# Substitutions in a minibinder against Globicatella acylphosphatase

Target, acylphosphatase from Globicatella: MHTFELIFKGNVQGVGFRYHVYQCALKSQVKGFVKNLNDGTVKAIVQTTENSIDYFIDEVFNTPYRLIKIDKIDINEITPTETYQDFSIHY

Starting minibinder: ESPLAALRREVLAILRRWKRALENGADASLIAPSARALYAYVTEVVEKNGARERFADVIDLFEEVLVAVLRQEEAKRRARNGHRHRHHHHQ

Predicted starting complex, target first:
Amino acid sequence: MHTFELIFKGNVQGVGFRYHVYQCALKSQVKGFVKNLNDGTVKAIVQTTENSIDYFIDEVFNTPYRLIKIDKIDINEITPTETYQDFSIHY
Amino acid sequence: ESPLAALRREVLAILRRWKRALENGADASLIAPSARALYAYVTEVVEKNGARERFADVIDLFEEVLVAVLRQEEAKRRARNGHRHRHHHHQ
Repeated sequence: MHTFELIFKGNVQGVGFRYHVYQCALKSQVKGFVKNLNDGTVKAIVQTTENSIDYFIDEVFNTPYRLIKIDKIDINEITPTETYQDFSIHY
Repeated sequence: ESPLAALRREVLAILRRWKRALENGADASLIAPSARALYAYVTEVVEKNGARERFADVIDLFEEVLVAVLRQEEAKRRARNGHRHRHHHHQ
């Protein structure tokens, strides 16, 4: 099991990005959460039993939503603090 | 009142009604097609008019509604699939 912290930068708040990430997580069968941060970025915690989150990342970048603009993703594998049973939006 | 202000006001009213209905146990199948169609329309209008900031709160509320719809749809799908599997194996 692998756990990643992702920080998305760009036009990612108030543009439907968390809904898009939620849909991508369902398709990729990953667990965790997505949350807007106060600095205008979006954080996701992504847990998977696969060796890689490349499919999830590819789906996020293939957004059909024209308002969303992802300028950069910072990705770090981290030591998990918990095991997630679903994927959720945190407020 | 401008056309964008009127649209914003009407969409917020619809979203609040849908959110309340879903919280009270309404069947998401009655809301989902209209919610998806309206979301596509609103995001197009926002993009074409450069109205991202003005509609950011509306889009955030849309995310809440659309995620609630998806959660109900997934719960129903899983319940139906589990039922079919058990009846098939026991017969």

None of these binders has been made or assayed; all structures and binding effects are computed predictions.

## Candidate 1: Leu66 to Val, Val67 to Tyr

The starting binder serves as the template, the best design so far. In its helix 3, Leu66 rests on target Tyr19, and Val67 touches target Tyr19, Tyr22 and Ile89. In this binder, the pair of substitutions is predicted to reduce binding sharply. No reliable bound arrangement emerges, so neither can be blamed individually. The template stays.

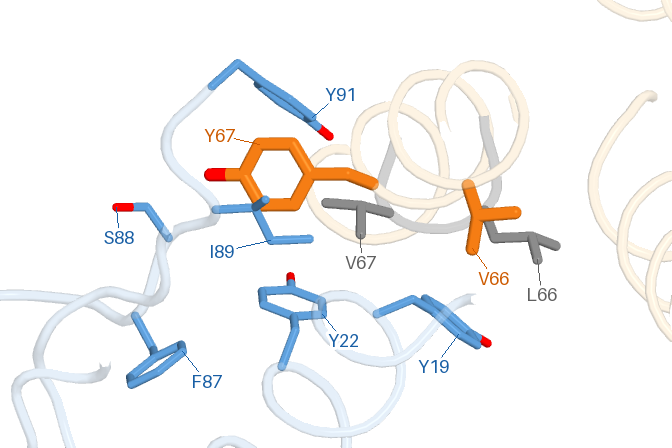
Leu66 to Val and Val67 to Tyr near target Tyr19, Tyr22 and Ile89, with old side chains gray, new ones orange and target residues blue. Only one of the repeated predictions is pictured each time, with dashes for its possible hydrogen bonds; the description keeps to bonds found in a majority of the models.

## Candidate 2: Arg71 to Lys

Arg71, in binder helix 3, only grazes target Tyr22, Ser88 and Ile89. The Lys variant is modelled as about as good a binder as the template. Lys71 settles against target Tyr22 and keeps the positive charge, which may make the exchange easy to accommodate. It is not adopted here.

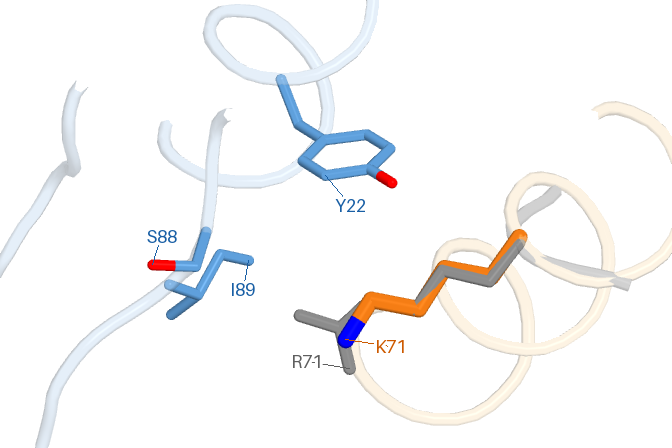
Arg71 to Lys beside target Tyr22, Ser88 and Ile89.

## Candidate 3: Ile31 to Val, His83 to Arg

Neither Ile31 in binder helix 2 nor His83 in helix 3 has lasting contact with the target. Flag on this pair: predicted affinity is essentially unchanged. The new residues also stay off the target. Binder Arg71 gains a salt bridge to target Asp86, and binder Glu74 meets target Leu26, without evident benefit. The template stays.

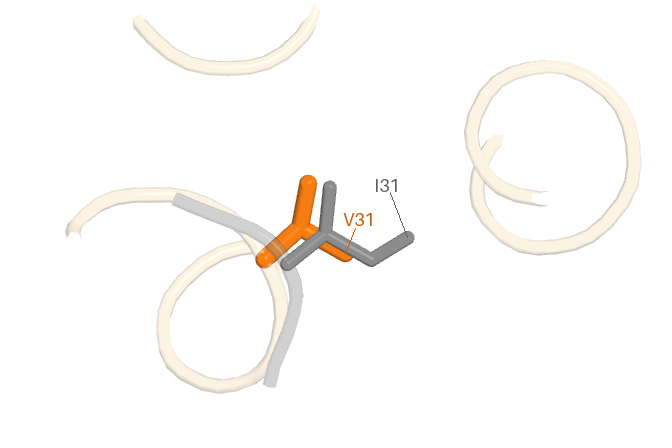
Ile31 to Val, with no target residue close enough to draw.

## Candidate 4: Glu63 to Ile, Val67 to Met

Glu63, in binder helix 3, hydrogen-bonds to the backbone of target Gly16, Phe17, Arg18 and Tyr19 and forms a salt bridge with Arg18. Binder Val67 touches target Tyr19, Tyr22 and Ile89. Predicted affinity after these substitutions: greatly reduced.

The variant cannot be placed with confidence and is dropped. A carboxylate suits the exposed backbone NH groups at the start of a target helix, and Ile cannot accept their hydrogen bonds. That is a plausible cause, although Met67 may contribute.

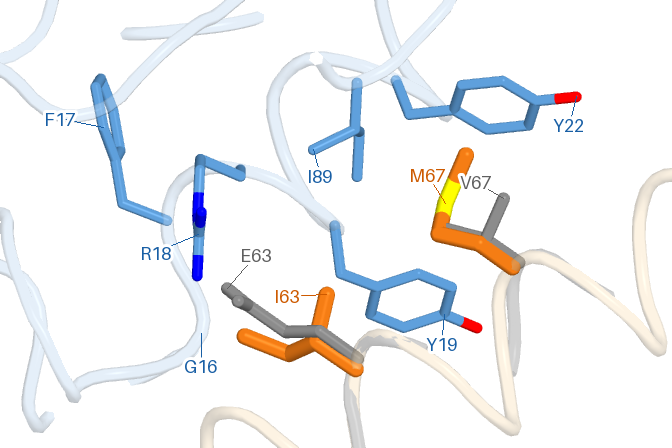
Glu63 to Ile and Val67 to Met, laid onto the earlier design's pose, with target Gly16 through Tyr19, Tyr22 and Ile89.

## Candidate 5: Ala26 to Val

Ala26 sits in a binder loop with no regular partner on the target. In this binder, Val is predicted to leave binding about the same. It does not engage the target either, which probably explains why the extra bulk matters little. Ala26 stays.

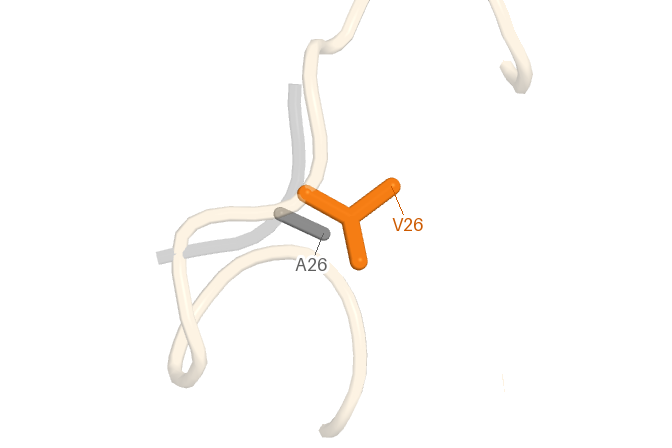
Ala26 to Val, with no target residue within drawing range.

## Candidate 6: Arg52 to Thr, Arg71 to Lys

In binder helix 3, Arg52 leans on target Val15, while Arg71 brushes target Tyr22, Ser88 and Ile89. Against the target, the double variant is predicted to be a better binder than the template.

Thr52 only skims target Gly14, Val15 and Leu67, and Lys71 lightly touches target Tyr22. Since Lys71 alone is neutral, the gain probably involves position 52, alone or in combination. Removing a long, charged side chain beside a nonpolar patch may help, though the contacts offer no clear explanation. Both substitutions enter the template.

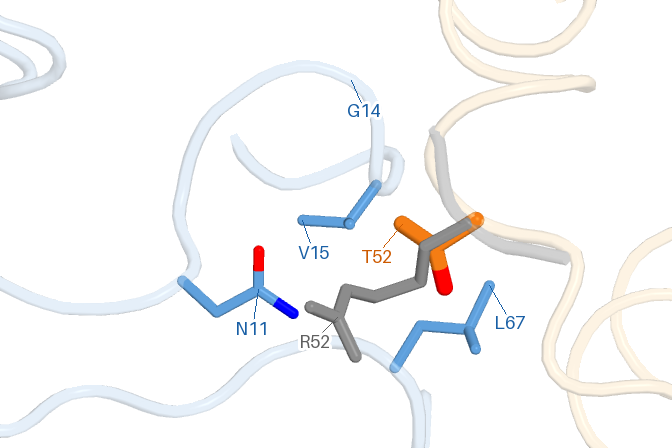
Arg52 to Thr near target Asn11, Gly14, Val15 and Leu67.

## Candidate 7: Glu63 to Met, Leu70 to Val

Binder Glu63 bonds to the target backbone from Gly16 through Tyr19 and pairs with Arg18. Leu70, further along helix 3, covers target Tyr19, Tyr22 and Gln23. Flag on this pair: a large predicted affinity loss.

Met63 still lies against target Gly16, Arg18 and Tyr19, but the hydrogen bonds and salt bridge are gone. Val70 reaches only target Tyr22. Either loss could matter, and relief of a like-charge approach between binder Arg78 and target Lys31 does not compensate. Neither substitution is kept.

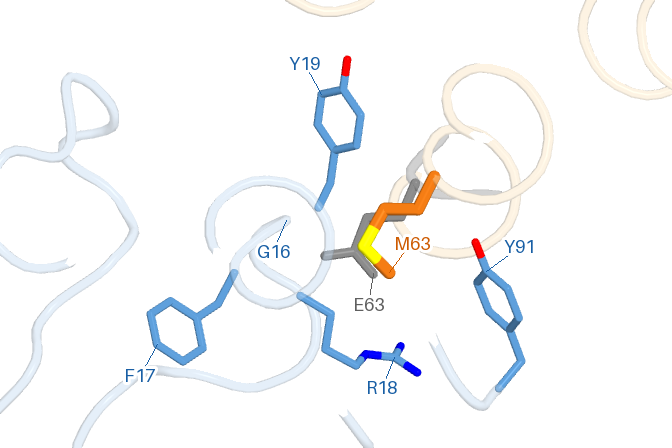
Glu63 to Met with target Gly16 through Tyr19 and Tyr91.

## Candidate 8: Leu66 to Tyr, Val67 to Met

Binder Leu66 and Val67 share target Tyr19, and Val67 also meets target Tyr22 and Ile89. Computed affinity after the two substitutions: much lower. No dependable complex is found. Enlarging both neighbors may crowd target Tyr19, but their effects cannot be separated. The template stays.

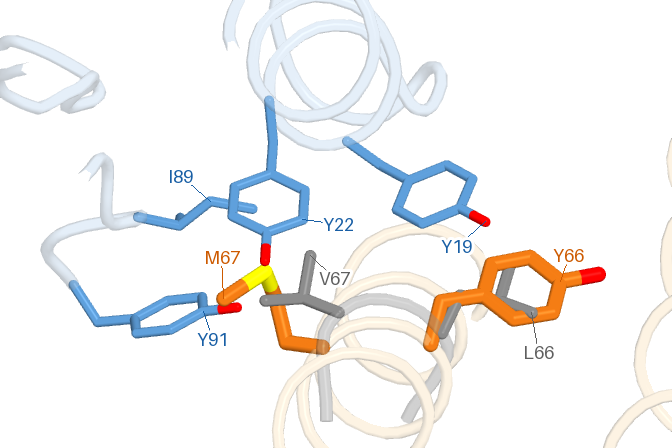
Leu66 to Tyr and Val67 to Met near target Tyr19, Tyr22, Ile89 and Tyr91.

## Candidate 9: Thr52 to Trp, Glu63 to Pro

Binder Thr52 grazes target Gly14, Val15 and Leu67, while Glu63 holds target Arg18 and the surrounding backbone. In this binder, the substitutions are expected to weaken binding severely. The bound position becomes uncertain. Proline removes the carboxylate and may distort helix 3, though a cost from the bulky Trp cannot be excluded. Both are discarded.

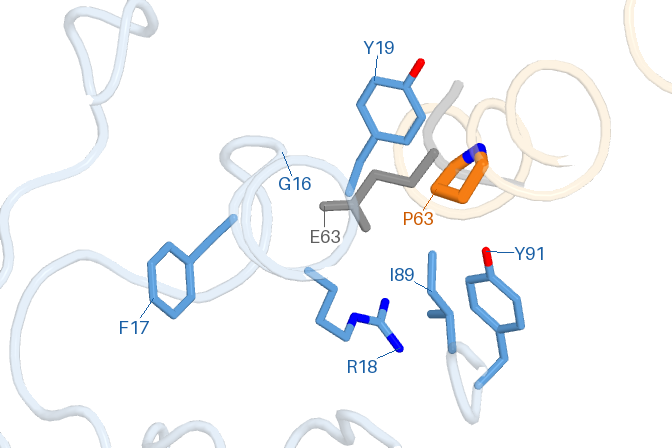
Glu63 to Pro with target Gly16 through Tyr19, Ile89 and Tyr91.

## Candidate 10: Tyr39 to Leu

Tyr39, in binder helix 2, lies against target Tyr19 and Tyr65. The Leu variant is modelled as a far worse binder than the template. Leu39 keeps only a faint contact with target Tyr65. Hydrophobicity alone seems insufficient here, and the reach and flat face of the ring probably matter. Tyr39 stays.

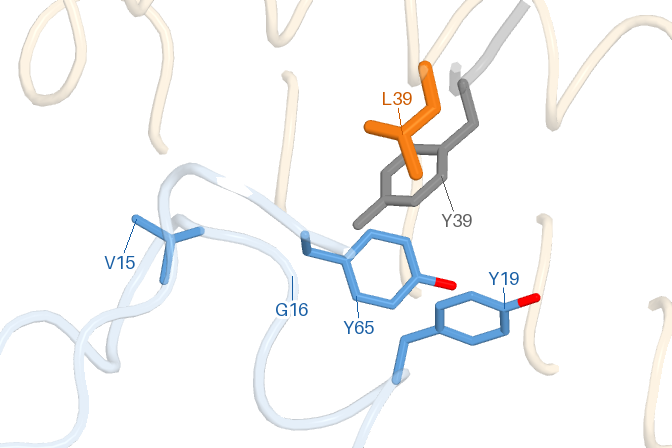
Tyr39 to Leu near target Val15, Gly16, Tyr19 and Tyr65.

## Candidate 11: Thr43 to Met, Leu66 to Met

Thr43, in binder helix 2, touches target Leu67, and binder Leu66 touches target Tyr19. Flag on this pair: little or no change in predicted affinity. Met43 spans target Tyr65 and Leu67, while Met66 preserves the Tyr19 contact. Flexible nonpolar side chains appear tolerated, but the added packing brings no net gain. The template stays.

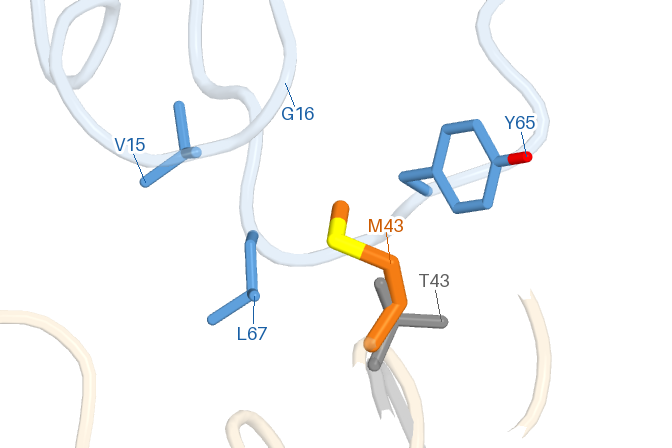
Thr43 to Met near target Val15, Gly16, Tyr65 and Leu67.

## Candidate 12: Ile14 to Thr

Ile14, in binder helix 1, makes no sustained target contact. Predicted affinity after the change to Thr: about the same. Thr14 also stays out of the interface, the likely reason, and binder Lys71 settles onto target Tyr22 to no clear advantage. The substitution is left out.

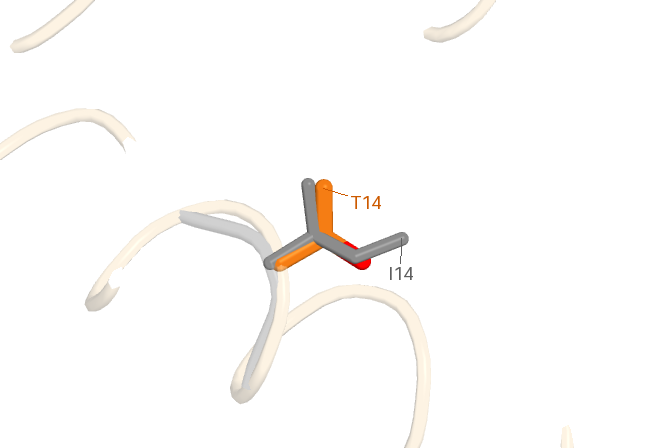
Ile14 to Thr, with no target residue near enough to show.

## Candidate 13: Thr52 to Val

Binder Thr52 sits at the fringe of target Gly14, Val15 and Leu67. In this binder, Val is not predicted to alter binding appreciably. It brushes target Val15 and Leu67. The two side chains have similar shapes, so the Thr hydroxyl seems to contribute little. Thr52 stays.

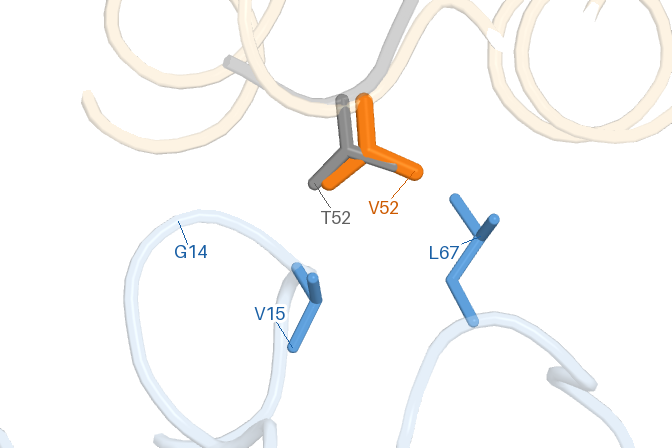
Thr52 to Val beside target Gly14, Val15 and Leu67.

## Candidate 14: Ile59 to Arg

Ile59, in binder helix 3, fits against the target loop at Gly14 and Val15. The Arg variant is predicted to be a much poorer binder than the template. It has no trustworthy placement on the target. A long, charged side chain probably fits badly where backbone and nonpolar surface come close. Ile59 is retained.

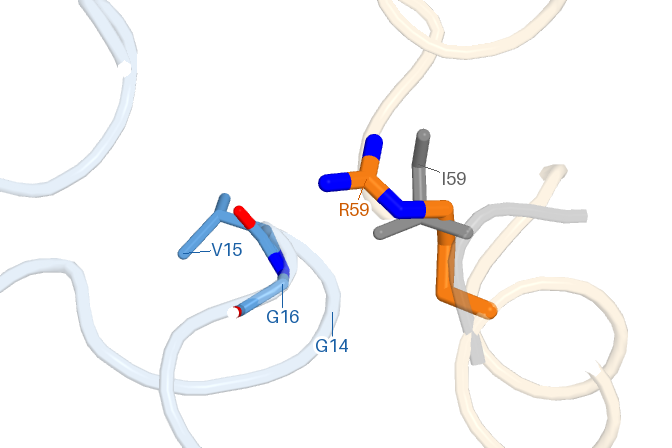
Ile59 to Arg with target Gly14, Val15 and Gly16.

## Candidate 15: Val67 to Tyr

Binder Val67 contacts target Tyr19, Tyr22 and Ile89. Flag on Val67 to Tyr: a predicted affinity gain.

Tyr67 lies along target Tyr22, Ser88 and Ile89 and hydrogen-bonds to the Ile89 backbone. Reaching this strand with both packing and a polar bond probably explains the gain. Binder Glu74 also picks up target Leu26, while binder positions 39 and 67 give up target Tyr19. The loss in candidate 1 therefore seems to involve Val66 or the different sequence context. Tyr67 joins the template.

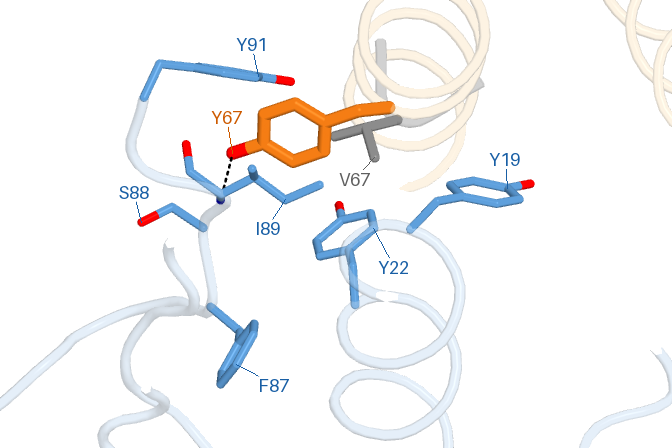
Val67 to Tyr among target Tyr19, Tyr22, Phe87, Ser88, Ile89 and Tyr91.

## Candidate 16: Asp60 to Asn

Asp60, in binder helix 3, forms a salt bridge with target Arg18. Modelled affinity after the change to Asn: essentially unchanged. Asn60 hydrogen-bonds to the same Arg18, and binder Glu63 loses its bond to the target Gly16 backbone. A neutral polar partner seems sufficient, perhaps because Glu63 still supplies a negative charge. Asp60 stays.

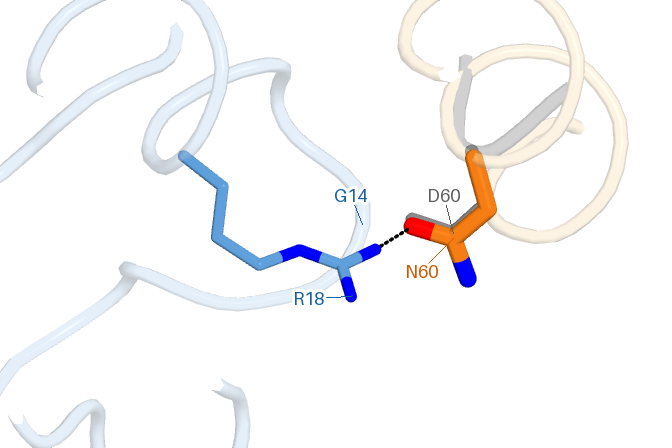
Asp60 to Asn with target Gly14 and Arg18.

## Candidate 17: Thr43 to Tyr

Binder Thr43 rests on target Leu67. In this binder, Tyr is predicted to boost binding.

Tyr43 contacts target Tyr65 and Leu67 and hydrogen-bonds to the backbone of target Val15 and Leu67. Met43 has similar packing in the neutral candidate 11, so the backbone bonds are the likelier benefit. Binder Glu63 loses its bond to target Gly16, and binder Leu70 loses a contact with target Leu26. Tyr43 is carried forward.

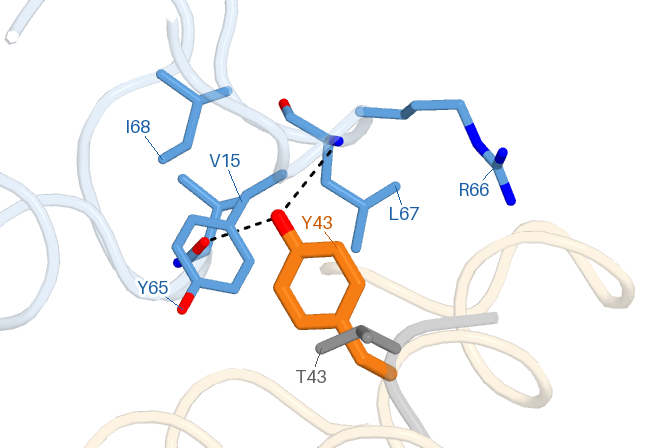
Thr43 to Tyr near target Val15, Tyr65, Arg66 and Leu67.

## Candidate 18: Thr52 to Phe, Glu63 to Val

Binder Thr52 skims target Gly14, Val15 and Leu67. Binder Glu63 bonds to the backbone of target Phe17, Arg18 and Tyr19 and pairs with the Arg18 side chain. The double variant is computed to be a far weaker binder than the template.

Phe52 sits on target Leu67, which binder Val46 no longer contacts, and Val63 retains only packing against target Tyr19. Every candidate lacking Glu63 fares badly, pointing to its polar bonds, although each carries a second substitution. The template stays.

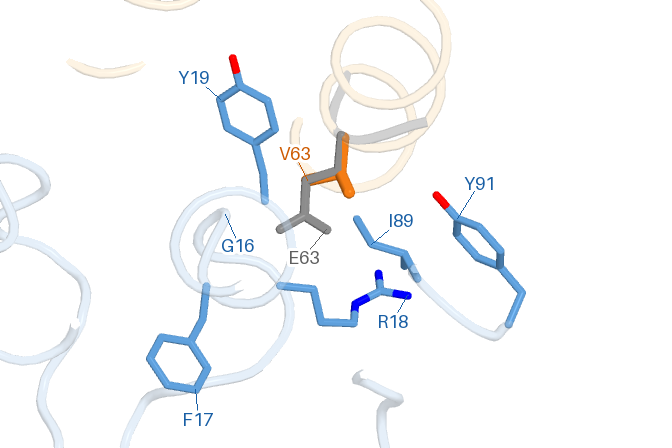
Glu63 to Val with target Gly16 through Tyr19, Ile89 and Tyr91.

## Candidate 19: Val11 to Ala, Tyr43 to Glu

Val11, in binder helix 1, has no persistent target contact. Binder Tyr43 touches target Tyr65 and Leu67 and bonds to the backbone of Val15 and Leu67. Flag on this pair: an expected gain in affinity.

Glu43 runs along target Tyr65, Arg66 and Leu67 and hydrogen-bonds to the Arg66 backbone, while binder Leu70 regains target Leu26. Keeping a backbone bond while placing negative charge near Arg66 may help. Ala11 remains off the target, but an indirect contribution is possible. Both substitutions are kept.

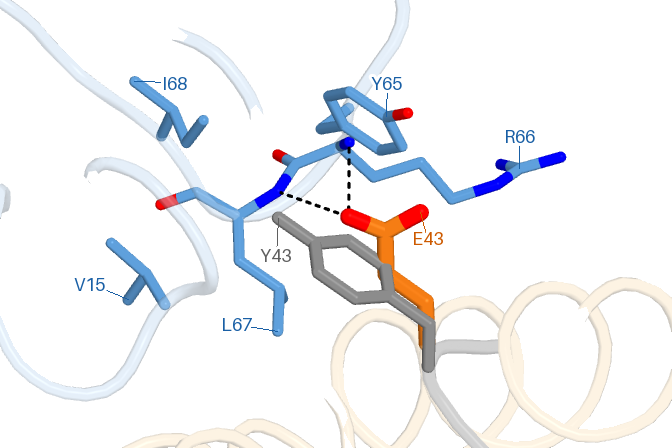
Tyr43 to Glu near target Val15, Tyr65, Arg66 and Leu67.

## The final design

Candidate 19 is the best overall and is predicted to bind far better than the start. Its net substitutions are Val11 to Ala, Thr43 to Glu, Arg52 to Thr, Val67 to Tyr and Arg71 to Lys.

Final sequence: ESPLAALRREALAILRRWKRALENGADASLIAPSARALYAYVEEVVEKNGATERFADVIDLFEEVLYAVLKQEEAKRRARNGHRHRHHHHQ

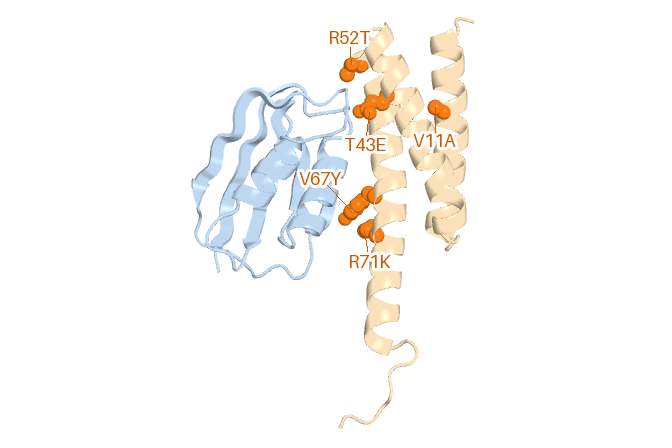
The final complex, with the target pale blue, the binder pale orange and side chains that differ from the start as orange spheres.

## What this target wants from a binder

On binder helix 3, the predictions favor Glu63 as a polar anchor, bonding to the backbone of target Arg18 and Tyr19 and pairing with the Arg18 charge. Around it they favor nonpolar packing, with Ile59 on target Gly14 and Val15, Leu66 on Tyr19, and Leu70 across Tyr19, Tyr22 and Leu26. Binder position 67 benefits from a Tyr that reaches the target Ile89 backbone, while position 60 accepts Asp or Asn and position 52 accepts a small Thr or Val.

On binder helix 2, they favor aromatic Tyr39 against target Tyr65, and a side chain at 43 that both packs against the target loop and hydrogen-bonds to its backbone, as Tyr and Glu do. Binder Val46 adds packing on target Leu67, and Glu47 forms a salt bridge with target Arg66.

The predictions argue against Leu at binder position 39 and Arg at 59. On the evidence of paired substitutions only, they also discourage nonpolar replacements for Glu63, Val or Tyr at 66, Met at 67 and Val at 70. Substitutions confined to positions outside the interface make little predicted difference.